# Shaping a minibinder against a cyanobacterial acylphosphatase

A tryptophan in a loop near the C-terminus is the landmark of this site on acylphosphatase from Cyanobacteriota. Beside it run a short strand and a helix, with several charged residues around the edges. All structures and binding effects below are computed predictions, not laboratory measurements.

Target: MERPDPASQQRLERWQLIVRGRVQGVGYRAACCQKARELDLNGWVRNRPDGSVEVQAEGAMHKLTELRLWCERGPQGAGVHSVSHSQLAPSREDWFEIRR

Starting minibinder, 89 residues: SEEERLYRRLREKIAVARRMARELESGRLGAAEAAALRGELIETLWEIMYEFDVNAPSSPAQERLLDRLEEILARFRALLAARRAAEAQ

Folding the sequences together gives this model.
């Protein structure tokens, strides 16, 4: 269900999410990308060398909140222990991609 | 083997993605055709990135395919940025 909030929809925010747990090698990046596309968010997702998954997403705040809530579960097979969140300056991404 | 099948599948998809990017870069497509092809390229690139997500590269040949993918991604980002700039005019 779409809940338009003109201020939220027009204000571009960018968040960094760091997902820790058993989250690499389980299709996390692909599922995250699918979810971000469904939410009309741009940005990217990548694996970090320390075993965590990094998501940087930009768009409306309520959509970013939905993505964060999804990240706390992840796809079937993931064992998410924590999701940390910080705000970044927007970089005007044109799509959502999976990175190395 | 599974490794050989994965390599062939990725190589084929990367070749398809490269051809789509070249066609978009040519400037010969009308707006509707370009939009449709961009959507197809997005899906193809997503499929390739999905495969690398679930099947980590295990050979130098697969790592070279990732390098080719990165080149195509850089070209595609440039195509999207040019599209956005044209829309702003």
């Amino acid at each position: 269900m779409e809940r338009p909030d003109p201020a939220s929809q027009q204000r571009l925010e960018r968040w960094q999410l760091i997902v820790r747990g058993r989250v690499q090698g389980v299709g996390y990046r692909a599922a995250c990308c699918q979810k971000a596309r469904e939410l009309d968010l741009n940005g990217w997702v990548r694996n970090r060398p320390d075993g965590s998954v990094e998501v940087q997403a930009e768009g409306a705040m309520h959509k970013l909140t939905e993505l964060r809530l999804w990240c706390e579960r992840g796809p079937q097979g993931a064992g998410v222990h924590s999701v940390s969140h910080s705000q970044l300056a927007p970089s005007r991404e044109d799509w959502f991609e999976i990175r190395r | 083997s599974e490794e050989e099948r994965l390599y062939r599948r990725l190589r084929e998809k990367i070749a398809v993605a490269r051809r789509m990017a070249r066609e978009l870069e040519s400037g010969r497509l009308g707006a509707a055709e370009a939009a449709a092809l961009r959507g197809e390229l997005i899906e193809t690139l997503w499929e390739i990135m999905y495969e690398f997500d679930v099947n980590a590269p295990s050979s130098p040949a697969q790592e070279r395919l990732l390098d080719r993918l990165e080149e195509i991604l850089a070209r595609f980002r440039a195509l999207l940025a040019a599209r956005r700039a044209a829309e702003a005019q």

The binder surrounds that tryptophan, target W95, with I42, L45 and M49 from helix 2 and L73, F76 and L80 from helix 3. Each design makes one or two swaps in the incumbent, the best sequence so far, and is judged against it.

## Design 1: M49Y/L73H

Under M49Y/L73H, predicted affinity drops sharply. In the incumbent, M49 lies against target W95, E97 and I98, while binder L73 meets W95 from the other helix. The variant has no reliable bound arrangement. Rigid, partly polar rings may fit poorly here, but neither swap can be blamed alone.

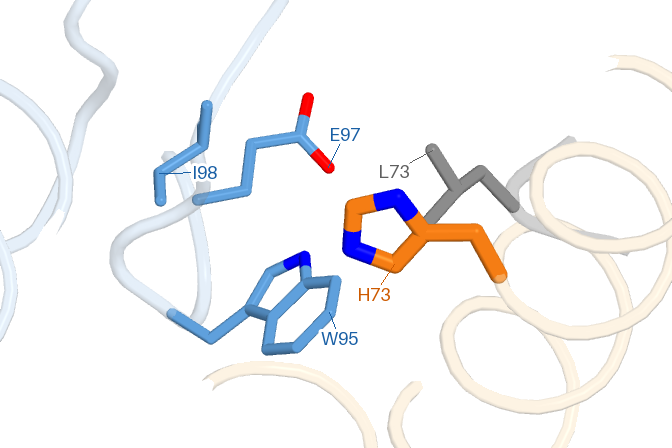
L73H near target W95, E97 and I98, with the old side chain gray, the new one orange and target residues blue. In every panel, a dashed line is a polar contact in that particular model; only those that persist from model to model count as bonds in the text.

## Design 2: W46F

Per the modelling, W46F appears to compromise binding severely. On helix 2, binder W46 rests against target C33, and phenylalanine keeps that contact while adding Q34 and R37. Touching more residues is evidently not enough. The smaller ring or the missing indole NH may matter, though the contacts don't settle it.

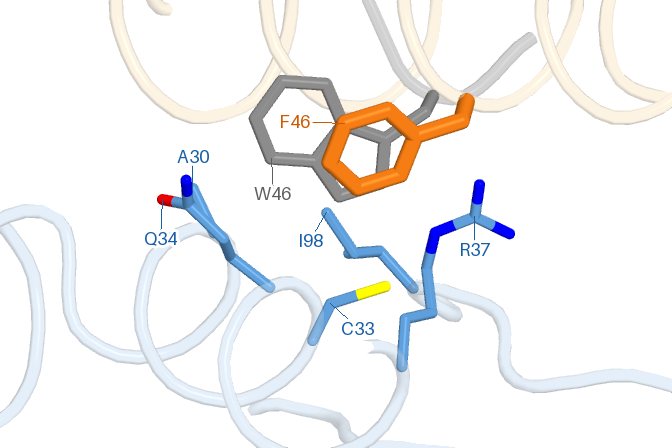
W46F beside target C33, Q34 and R37.

## Design 3: M49L

The M49L form is predicted to grip the target far less tightly. Methionine's contacts with target W95, E97 and I98 give way to an uncertain docking position. Leucine is hydrophobic too, so shape is the likelier problem: its shorter, branched chain may not reach along the target strand.

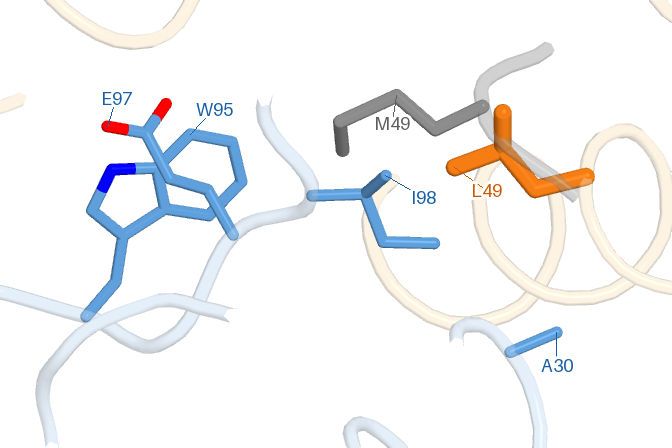
M49L with target A30, W95, E97 and I98.

## Design 4: I42R

With I42R, computed affinity goes up, and this becomes the incumbent. Both side chains lean on target W95 from helix 2, so the contacts don't explain the gain. Arginine may cover the ring with its hydrocarbon stem while leaving its charged tip in water, or it may make a cation–π interaction.

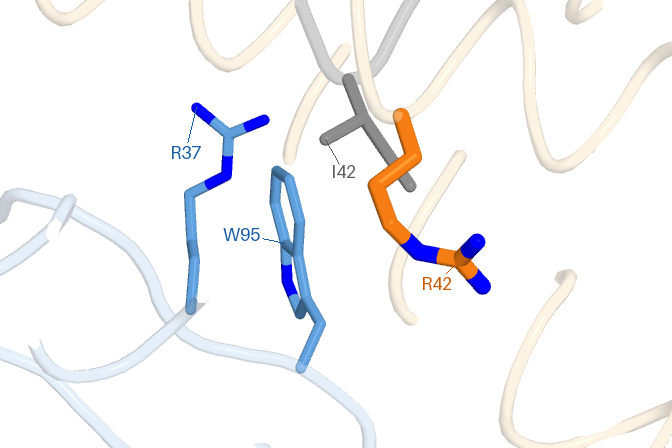
I42R near target R37 and W95.

## Design 5: M49G

M49G appears to damage binding badly in the prediction. Glycine removes the side chain that spans target W95, E97 and I98, and the binder can no longer be placed with confidence. A gap in the interface and a more flexible helix 2 are both plausible causes.

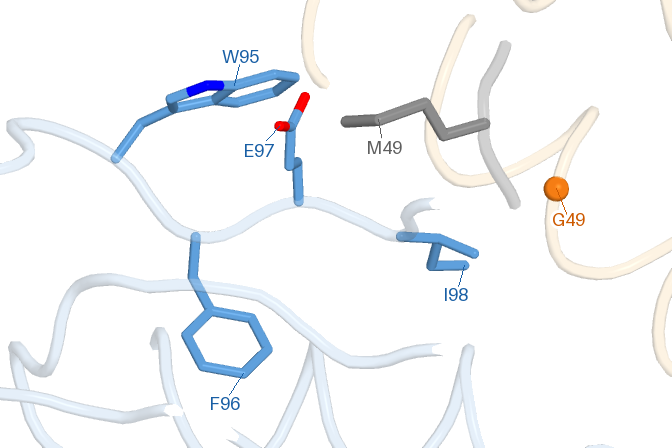
M49G facing target W95, F96, E97 and I98.

## Design 6: F76N

The F76N binder is expected to hold the target less tightly. On helix 3, F76 sits against target W95, whereas asparagine only grazes it. Binder R84 gains a hydrogen bond to the backbone of target R92, but that apparently cannot make up for the lost aromatic packing.

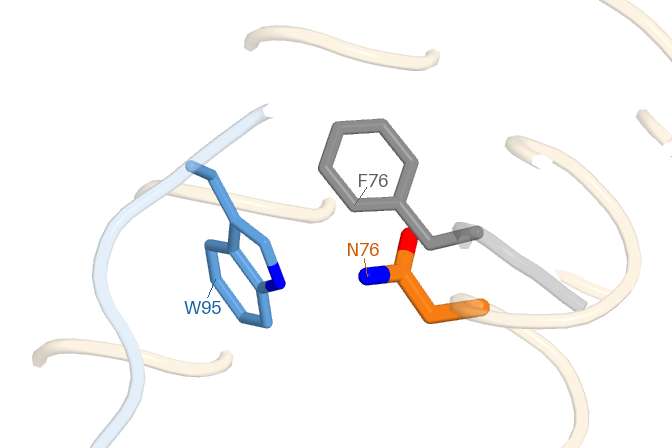
F76N beside target W95.

## Design 7: F76I/R77W

Under F76I/R77W, modelled affinity falls steeply, and no dependable complex emerges. The swaps take away the phenyl ring next to target W95 and the arginine that forms a salt bridge with target E97. Any relief of repulsion between binder R77 and target R99 seems outweighed, although the two swaps' effects cannot be separated.

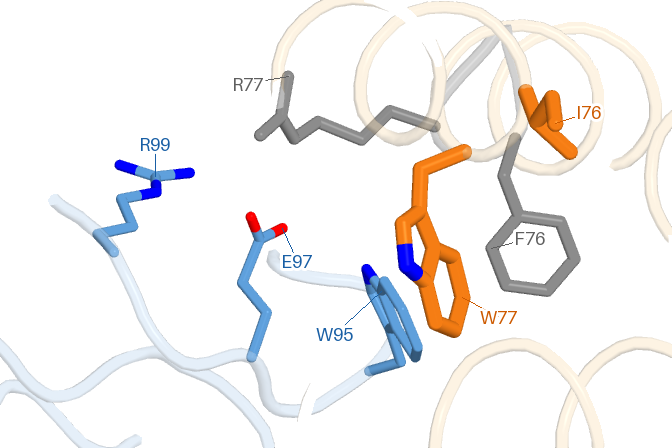
F76I/R77W laid onto the incumbent's pose, with target W95, E97 and R99.

## Design 8: F76A

By the calculation, F76A appears to weaken binding greatly. Where phenylalanine reaches target W95, alanine makes no consistent contact with the target. Alanine is very comfortable in helices, which points to missing packing rather than a disrupted helix 3.

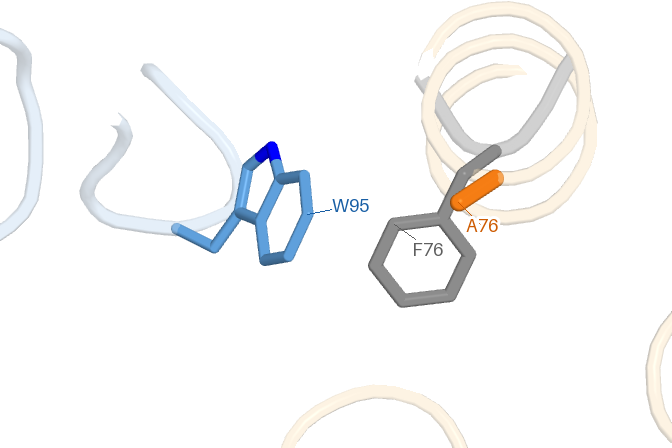
F76A opposite target W95.

## Design 9: Y50I/R84H

The Y50I/R84H form is predicted to grip about as tightly as the incumbent, so neither swap is kept. Binder I50 retains tyrosine's contact with target A30 and adds Q34. Binder H84 touches and hydrogen-bonds to target D94 in place of a salt bridge, while binder L80 slips off target W95. The gains and losses may simply cancel.

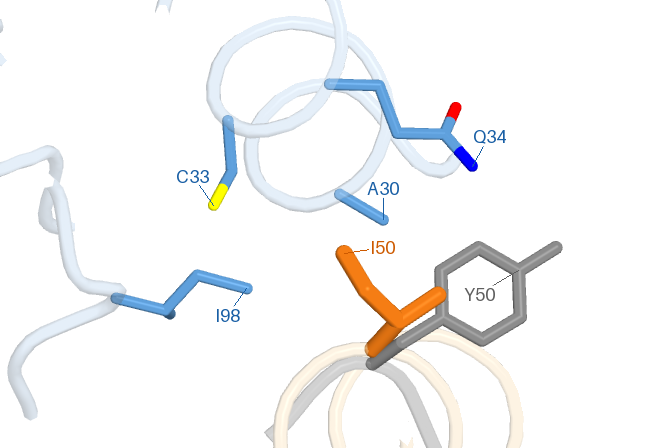
Y50I near target A30, C33, Q34 and I98.

## Design 10: L73Y

With L73Y, predicted affinity goes down a long way. Tyrosine keeps leucine's contact with target W95 and also reaches E97, but binder M49 loses touch with W95. My reading is that the larger ring crowds the space between the binder helices and disturbs their fit around the tryptophan.

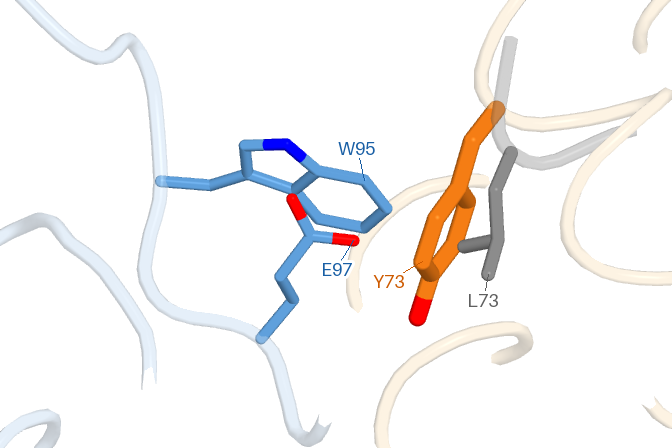
L73Y against target W95 and E97.

## Design 11: W46Y/Y50W

Per the modelling, W46Y/Y50W appears to boost binding, and both swaps join I42R in the incumbent. In the I42R background, binder W46 contacts target R37 and W95 and hydrogen-bonds to the backbone of target F96. Y46 keeps all of this and adds target C33. Binder W50 covers target A30, as tyrosine does.

Tyrosine and tryptophan can both donate a hydrogen bond, which might explain why they suit position 46 better than phenylalanine. Still, the gain could come from either swap or both.

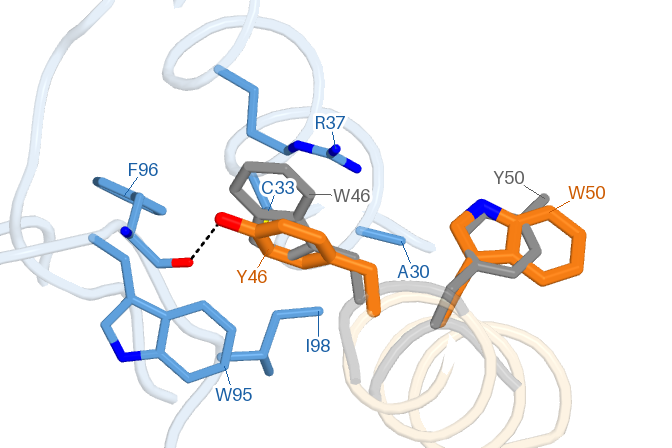
W46Y/Y50W with target A30, C33, R37, W95 and F96.

## Design 12: M49Q/D53A

The M49Q/D53A binder has roughly the same computed grip, and the incumbent stays. Binder Q49 loses target W95 but keeps E97 and I98, adding a hydrogen bond to the I98 backbone. Further along helix 2, D53 touches target G27, R29 and A30, with a salt bridge to R29 and a hydrogen bond to the A30 backbone. Alanine just rests against target A30 and I98.

Glutamine may preserve methionine's reach and flexibility, with its new bond perhaps offsetting those lost.

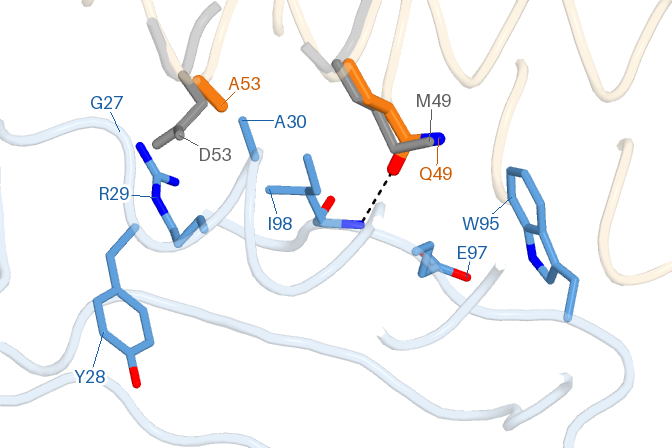
M49Q/D53A among target G27, R29, A30, W95, E97 and I98.

## Design 13: R42K/R84M

Under R42K/R84M, expected affinity plunges. Lysine still touches target W95, but methionine gives up arginine's packing and salt bridge with target D94 and lies against target R92 instead. Losing a polar partner for D94 is a reasonable suspect, since the histidine in design 9 supplies one. A cost from R42K cannot be excluded.

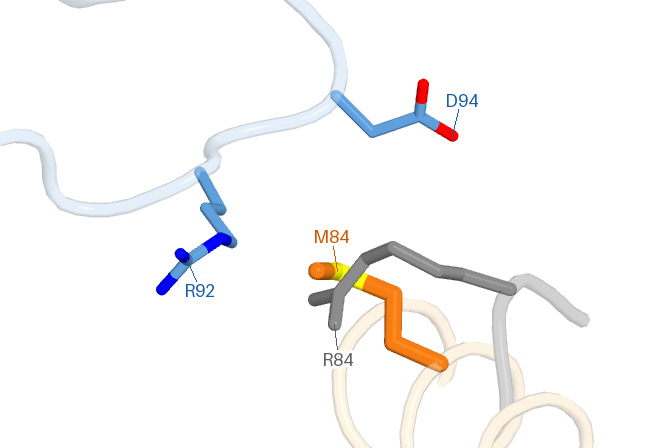
R84M near target R92 and D94.

## Design 14: A21I

In the prediction, A21I appears to hurt binding. This position is on binder helix 1, and neither side chain has a lasting contact with the target. Binder R84 gains a hydrogen bond to the backbone of target R92, which doesn't explain a loss. The bulkier, β-branched residue may disturb the binder's own fold.

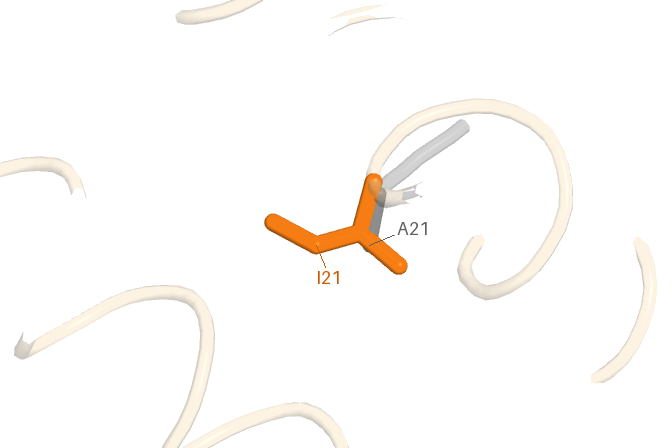
A21I, with no target residue close enough to draw.

## Design 15: F76E/L80A

The F76E/L80A form is modelled to hold on far more weakly. Glutamate still meets target W95, but alanine only brushes target D94, where leucine covers both D94 and W95. Binder M49 also leaves W95, and binder R84 leaves D94.

New salt bridges join binder R42 and R83 to D94, and binder D53 gains a hydrogen bond to the backbone of target R29. These apparently cannot replace a hydrophobic lining around the tryptophan.

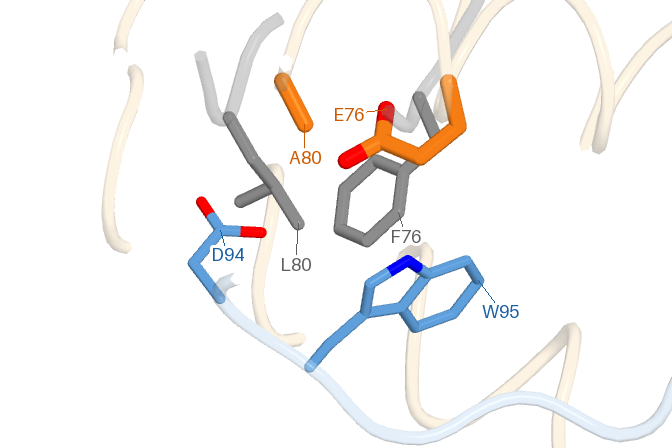
F76E/L80A beside target D94 and W95.

## Design 16: E70D

With E70D, predicted affinity holds steady, and the swap is not carried forward. On helix 3, the shorter aspartate keeps glutamate's salt bridge with target R100 but no longer packs against it. Charge seems to matter more than length here.

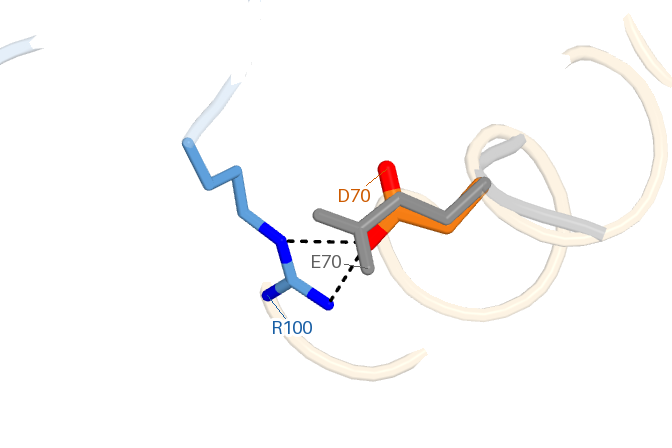
E70D next to target R100.

## Design 17: F76Q

Per the calculation, F76Q appears to compromise binding heavily. Glutamine touches target W95 as phenylalanine does, yet binder Y46 and M49 both lose that tryptophan, and binder R84 stops packing against target D94. This suggests that the phenyl ring helps seat W95 against the rest of the binder.

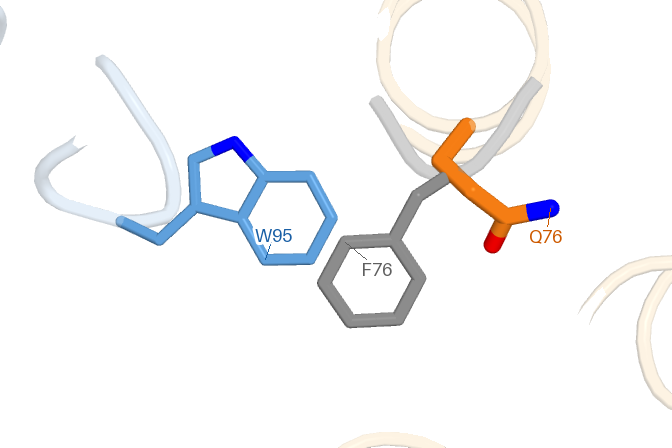
F76Q alongside target W95.

## The final incumbent

The best overall is design 11, which carries I42R/W46Y/Y50W. It is predicted to bind far better than the starting sequence, and its interface is modelled with confidence.

Final sequence: SEEERLYRRLREKIAVARRMARELESGRLGAAEAAALRGELRETLYEIMWEFDVNAPSSPAQERLLDRLEEILARFRALLAARRAAEAQ

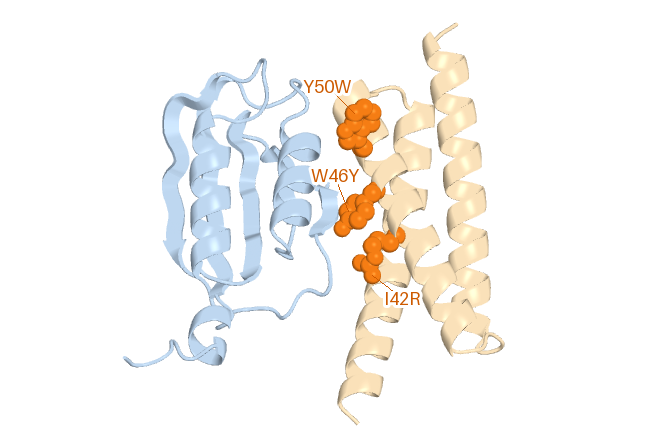
The whole final complex, with the target pale blue, the binder pale orange and the I42R/W46Y/Y50W side chains as orange spheres.

## What this target wants

Above all, the predictions favor a snug, largely hydrophobic pocket for target W95, built from binder R42, L45, Y46, M49, L73, F76 and L80. They favor phenylalanine at 76, where every design with a replacement fares worse, along with leucine at 73 and arginine over isoleucine at 42. Position 49 seems to need a long, flexible side chain: methionine serves, and glutamine is tolerated alongside D53A.

Toward the target helix, the preferred binder pair is Y46 and W50, with 46 apparently needing an aromatic ring that can also hydrogen-bond to the backbone of target F96.

Around the rim, the modelled complex matches charges: binder E43 with target R37, D53 with target R29, R77 with target E97, R84 with target D94, and E63, D67 and E70 with target R100. Some of these allow variation, since designs containing D53A, E70D or R84H come out about level.

The predictions argue against small or polar residues at binder position 76, bulky rings at 73, leucine or glycine at 49, phenylalanine at 46 and isoleucine at 21. They also discourage trading the packing around target W95 for extra salt bridges at the edge.